# Designing a minibinder for a cytochrome c domain

The target is a cytochrome c domain-containing protein from Pseudomonadota.

Target sequence: MKTYRCIASLATLLLCSAVFAAPDAQRQAQLEHLLAQDCGACHGLHLTGGLGPQLTPAALAGKPRDSLIATVRLGRPGTAMPAWEALLSADDIGWLVDHLLQGAPAP

Its site combines helical residues (Q37, D38, G40–C42, L74, W84, A86 and L87) with loops (G44, L45, L51 and G75–A83). The binder, 93 residues long, meets it with helices 2 and 3.

Starting design: SEEARRQILALQRYMLEQLRLVEANEYLSEDGKSRFRAAHKFFNDHLTELLARIDETPAAEAFDLIRRIARQFQVHVRIASVTARRARERRQQ

Modelled complex:
């Protein structure tokens, strides 16, 4: 009875795909708003610098994705960069970092 | 600008009150308190610098900076609040 093996394999693939779920479209819109309002409060409205450093793709060039994720998650002790993991999920932070690396538009 | 001065001083008072509450909170770790203290110093120093230059600063620019500092400081207040609540809940389980 090989048909249930194919069904089980397909279900396993679907479950694995669900484990890597990015934020949905509604959540992405919320994160774009957070980027403009909360990140932009320090990093500038267009992310070109303010109280905090620039977050443009050029400014972030050469920085590993995982290093940027860790900075957002954990903040920078002794600075005003907060540990965002208290408010944001790992998926949210991953999406934000990827969005910044692609050149996030201002609202 | 007299209104911008009033807002700076009011924001500095609010921020100092929040720091005092954080320092006294038994559910926050020393690391959490130290991080909040650093953020308070950073934003308070920027407000003090703005206050010193307020007569040279266009009013719109001053109000924009005040609003941005208030918004970002409130992120730190929310993080401290959420962290303390979670720690309290863990101890009472």
């Amino acid at each position: 009875m090989k048909t249930y093996r194919c069904i089980a394999s397909l279900a396993t693939l679907l479950l694995c795909s669900a484990v890597f779920a990015a934020p949905d479209a509604q959540r992405q819109a919320q994160l774009e708003h957070l980027l403009a309002q909360d990140c932009g409060a320090c990093h500038g409205l267009h992310l070109t610098g303010g109280l905090g450093p620039q977050l443009t793709p050029a400014a972030l060039a050469g920085k590993p994705r995982d290093s940027l994720i860790a900075t957002v998650r954990l903040g920078r002790p002794g600075t005003a960069m907060p540990a965002w993991e208290a408010l944001l999920s790992a998926d949210d932070i991953g999406w934000l970092v990827d969005h910044l690396l692609q050149g996030a538009p201002a609202p | 600008s007299e209104e911008a001065r009033r807002q700076i001083l009011a924001l500095q008072r609010y921020m100092l009150e929040q720091l005092r509450l954080v320092e006294a909170n038994e559910y926050l770790s020393e690391d959490g308190k130290s991080r909040f203290r650093a953020a308070h110093k950073f934003f308070n120093d920027h407000l003090t610098e703005l206050l010193a230059r307020i007569d040279e600063t266009p009013a719109a620019e001053a109000f924009d900076l005040i609003r941005r500092i208030a918004r970002q400081f409130q992120v730190h207040v929310r993080i401290a609040s959420v962290t303390a609540r979670r720690a309290r809940e863990r101890r009472q389980q």

All structures and binding outcomes here come from computation, and none has been measured. Every substitution is in the binder, and each mutant is built from and compared with the best design so far.

## Helices 2 and 3 against the target's loops

What does A38L/F43R/H76N do?

Result: Predicted binding is far weaker. In helix 2, L38 shifts the contact from target G78 to T79, and R43 only grazes the site where F43 lay against target C42, L51 and A80. In helix 3, N76 lacks the histidine's hydrogen bond to the target's A80 backbone. Binder H46 and L65 also leave target L51. Putting a charge on a nonpolar patch may be costly, though these substitutions are not separated here.

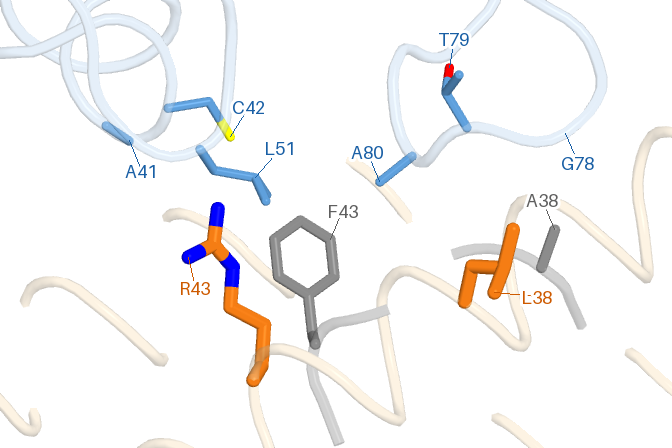
A38L and F43R near target A41, C42, L51 and G78–A80, with old side chains gray, new ones orange and target residues blue. Only one of the repeated predictions is pictured each time, with dashes for its possible hydrogen bonds; the text follows the consensus of the predictions, so the two can differ.

How does A39R/R68K/R78K fare?

Result: It ranks far lower, and the model cannot place it reliably. Arginine may crowd the spot where A39 skimmed target T79 and A80. The lysines may not reproduce R68's hydrogen bond to the target's G40 backbone or R78's contact with target L87.

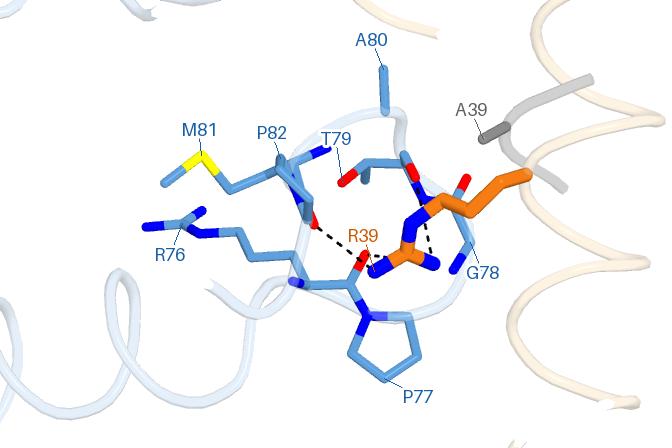
A39R beside target R76–P82.

What happens with R35W/H46M/I79Y?

Result: This mutant is expected to be a far weaker binder, and its position on the target is uncertain. Originally, R35 hydrogen-bonds to the target's L74 backbone, H46 touches target L51, and I79 rests against target P82, A86 and L87. Two larger aromatic residues may be hard to accommodate, but no single cause can be assigned.

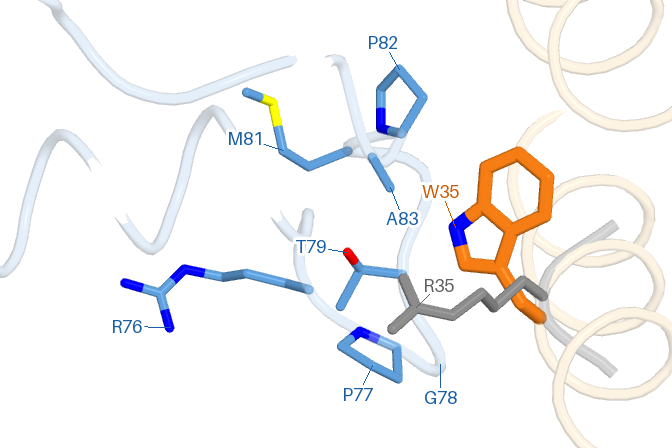
R35W beside target R76–T79 and M81–A83.

What is the effect of R35A/V82L/R86A?

Result: Predicted affinity falls sharply. The alanines remove the arginines' hydrogen bonds to the backbone of target L74 and A86, respectively. L82, like the valine, only brushes target A86 and L87. The lost arginine contacts are a plausible cause, although neither is tested separately here.

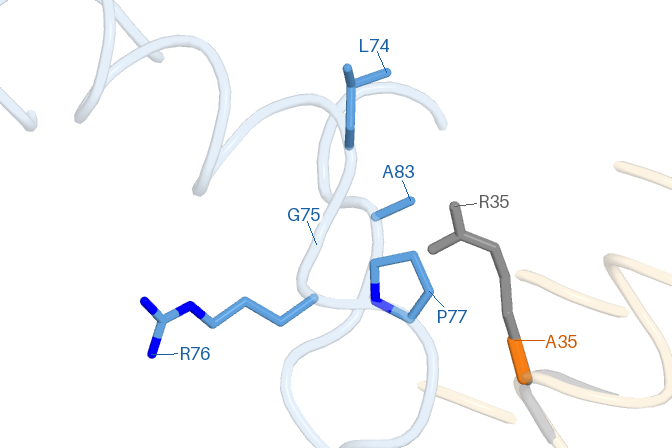
R35A near target L74–P77 and A83.

## The nonpolar contacts and their neighbours

What does I79F do in helix 3?

Result: The mutant ranks far worse. Phenylalanine keeps the isoleucine's contacts with target P82, A86 and L87 and also reaches A83 and W84. Touching more of the target need not mean fitting it better: the rigid ring probably suits this space less well than a compact, branched side chain.

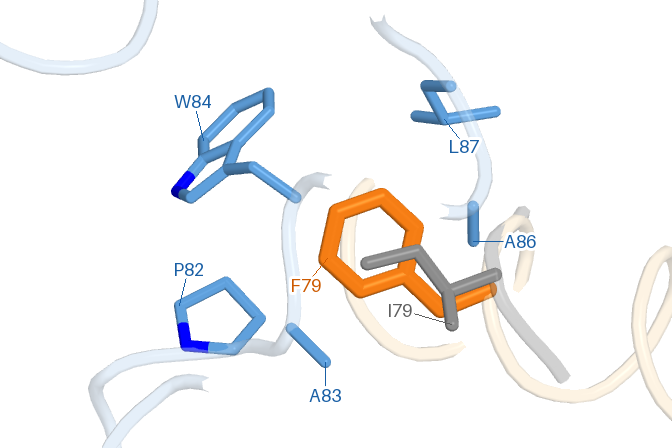
I79F among target P82–W84, A86 and L87.

How does A39V compare in helix 2?

Result: Predicted binding is weaker. Valine, like alanine, makes only glancing contact with target T79 and A80, while binder V75 gains a contact with target P82. These contacts do not explain the decline, though valine's lower preference for helices could contribute.

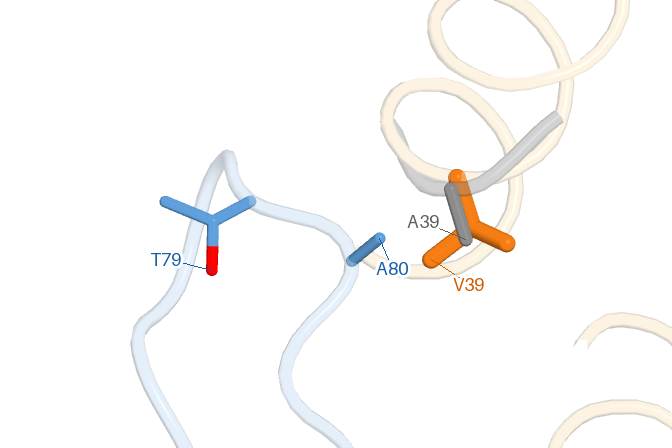
A39V beside target T79 and A80.

What comes of F42V/H46F/R68Y?

Result: It is expected to be a much weaker binder. V42 keeps target A80 but no longer reaches L51, which F46 touches as the histidine did. Y68 lies against target A41 and L45 without the arginine's hydrogen bond to G40. Binder L65 also loses target L51, and binder R71 loses its hydrogen bond to target Q37. Thinner coverage of L51 and the lost backbone bonds may both matter.

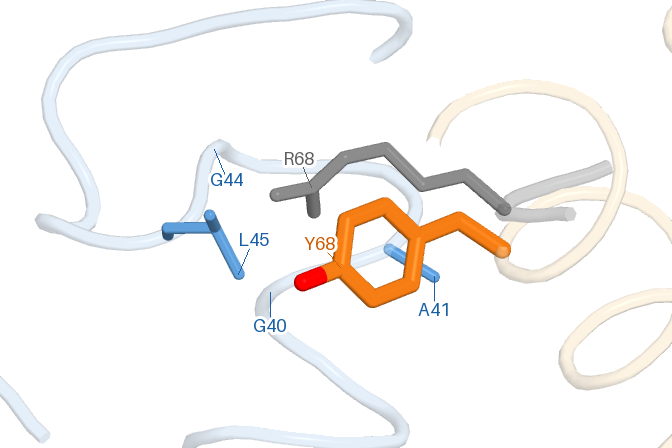
R68Y near target G40, A41, G44 and L45.

How does A38G/I79P/R86M rank?

Result: It ranks far lower, with no dependable binding arrangement. The substitutions remove the methyl group that met target G78, the isoleucine beside target P82, A86 and L87, and the arginine bonded to target A86. Glycine and especially proline tend to destabilize helices, so the binder's own shape may suffer too.

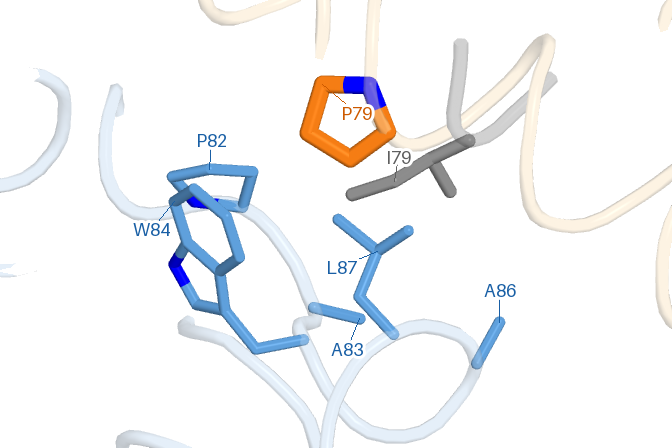
I79P near target P82–W84, A86 and L87.

## Helix 3 and the adjoining face of helix 2

What does H76N do on its own?

Result: Predicted affinity is about the same. Asparagine loses the hydrogen bond to target A80 and only grazes A80 and P82, while binder A39 settles against A80. The histidine's bond therefore seems dispensable, which points to A38L, F43R or the combination as the problem in A38L/F43R/H76N.

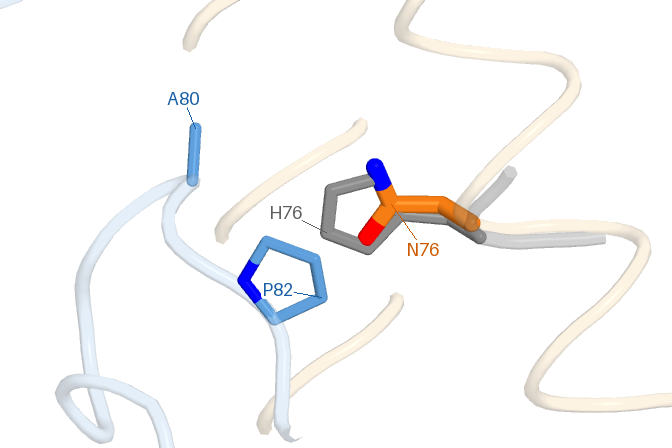
H76N beside target A80 and P82.

What happens with Q72N?

Result: Predicted binding is stronger. Glutamine touches target C42, whereas asparagine, one methylene shorter, touches both A41 and C42. A shorter side chain may sit more comfortably against this target helix. Q72N is carried forward.

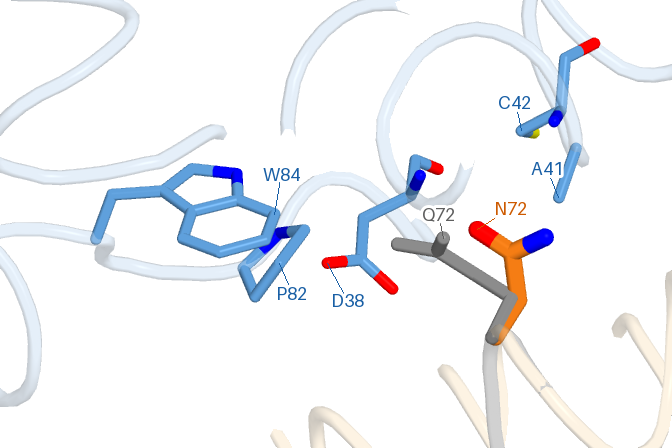
Q72N near target D38, A41, C42, P82 and W84.

What is the effect of T83I?

Result: The ranking is essentially unchanged. Isoleucine rests against target A86, which threonine only skims. This nonpolar contact appears to add little by itself, and the substitution is not kept at this step.

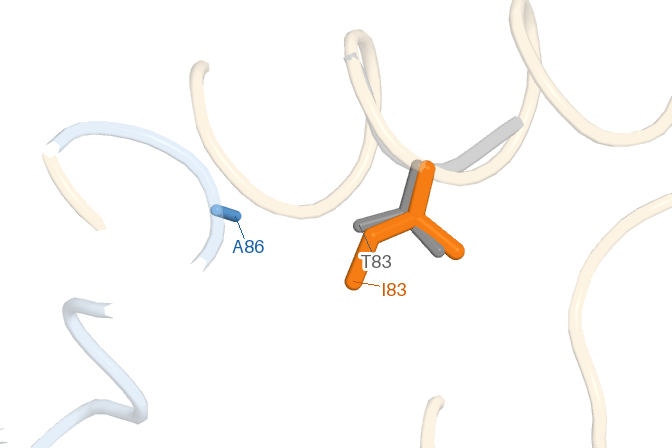
T83I beside target A86.

How does F42N fare in helix 2?

Result: It is expected to be a weaker binder. Phenylalanine spans target L51 and A80, but asparagine reaches only A80. Valine at this position also loses L51, suggesting that a large nonpolar side chain is needed to bridge the two.

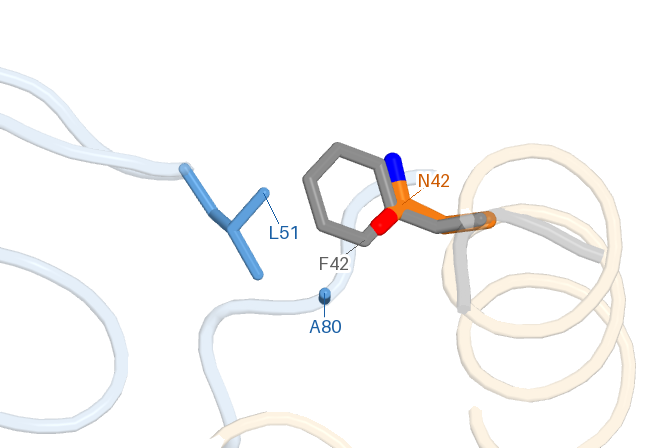
F42N near target L51 and A80.

What comes of N72G/S81T/T83I?

Result: Predicted affinity rises, and all three substitutions are carried forward. G72 only brushes target A41 and C42, where asparagine made firmer contact. I83 meets target A86, and position 81 has no lasting target contact before or after. Binder F43 trades target L51 for C42, and binder R71 loses its hydrogen bond to target Q37.

Since T83I alone makes little difference, relief of crowding at position 72 is a reasonable inference, consistent with Q72N. A contribution from S81T or the combination remains possible.

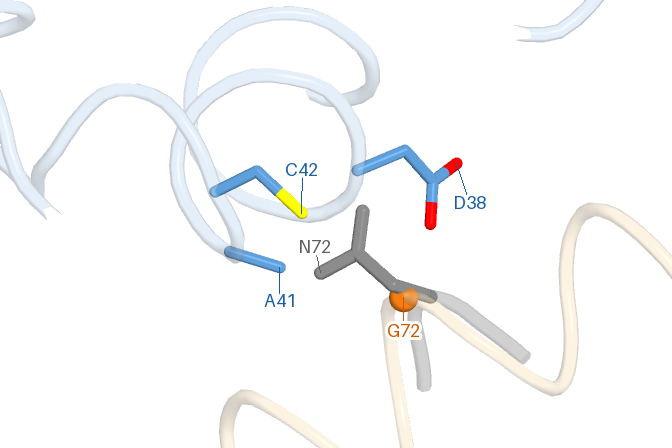
N72G near target D38, A41 and C42.

## The polar contacts

What does R35F/R71V/R78W do?

Result: This mutant ranks worse. F35 spreads over target G75–P77, M81 and P82 but cannot hydrogen-bond to L74. V71 keeps target A41 while losing Q37 and the salt bridge to D38. W78 touches target L87, as arginine did. The broader nonpolar contact apparently fails to make up for the lost polar interactions.

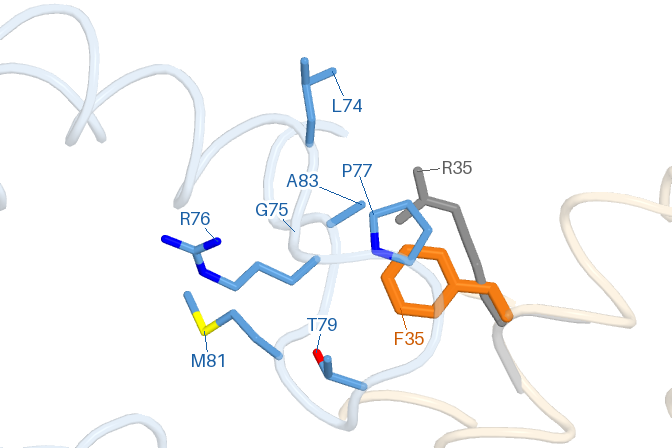
R35F near target L74–P77, T79, M81 and A83.

How does R86K compare?

Result: Predicted binding holds about steady. Lysine keeps the positive charge but gives up the hydrogen bond to the target's A86 backbone, making only faint contact there. That bond seems to matter little, which shifts suspicion in the earlier R35A/V82L/R86A mutant toward R35A, without isolating it.

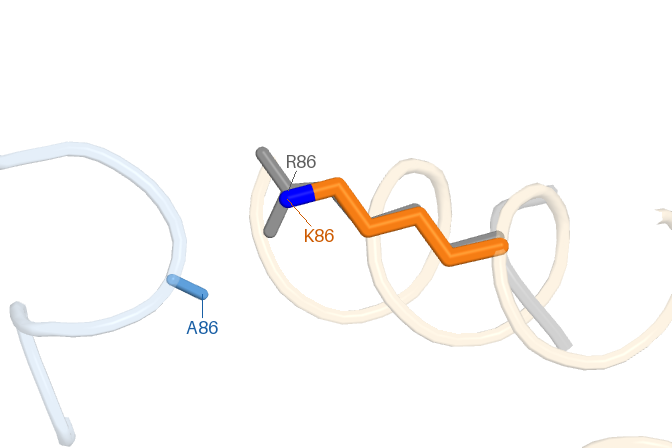
R86K beside target A86.

What happens with D64E/H76N/T81N?

Result: It ranks about level with the best design so far and is not kept. Positions 64 and 81 make no persistent target contact with either side chain. This time N76 preserves the hydrogen bond to target A80 and the contact with P82, while binder A39 again moves against A80. Position 76 seems to accept either polar residue.

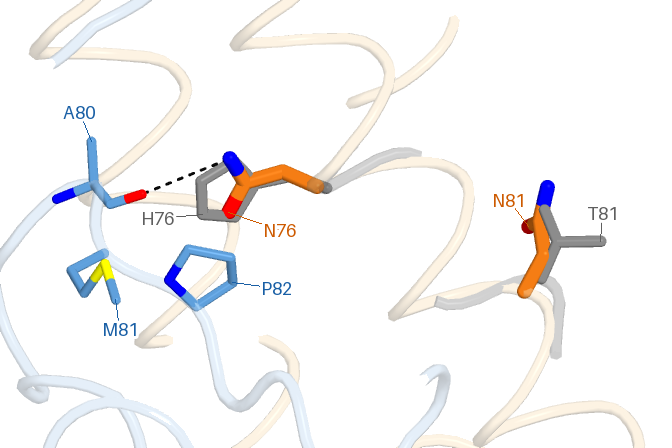
H76N and T81N, with target A80–P82.

## The interface as a whole

The best design overall carries Q72G/S81T/T83I relative to the start. It ranks far better than the starting design, and its interface is predicted with confidence.

Final design: SEEARRQILALQRYMLEQLRLVEANEYLSEDGKSRFRAAHKFFNDHLTELLARIDETPAAEAFDLIRRIARGFQVHVRIATVIARRARERRQQ

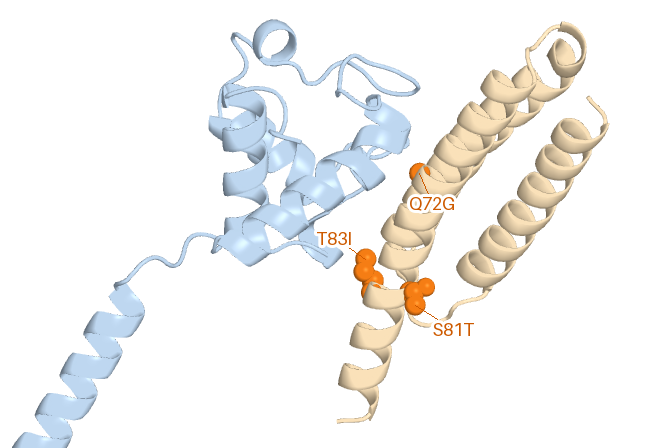
The final complex, with the target pale blue, the binder pale orange and side chains that differ from the start as orange spheres.

The predictions favor a closely fitted nonpolar centre. Binder F42 bridges target L51 and A80, with F43 against target C42 and A80, and H46 and L65 also covering L51. Binder V75 meets target D38, P82 and W84, while a compact, branched I79 suits target P82, A86 and L87. Small residues are favored at binder position 39 and probably at 38 and 72.

Around this centre, the predictions favor keeping binder R35 and R68 for the backbone of target L74 and G40, R71 for target D38, and R78 beside target L87. That evidence comes only from combined substitutions. Binder positions 76, 83 and 86 look more forgiving, accepting histidine or asparagine, threonine or isoleucine, and arginine or lysine, respectively.

The predictions argue against an aromatic ring at binder position 79, valine at 39 and a small polar residue at 42. Less directly, they discourage proline within helix 3, a charge at position 43, and trading the arginines' polar interactions for nonpolar contact.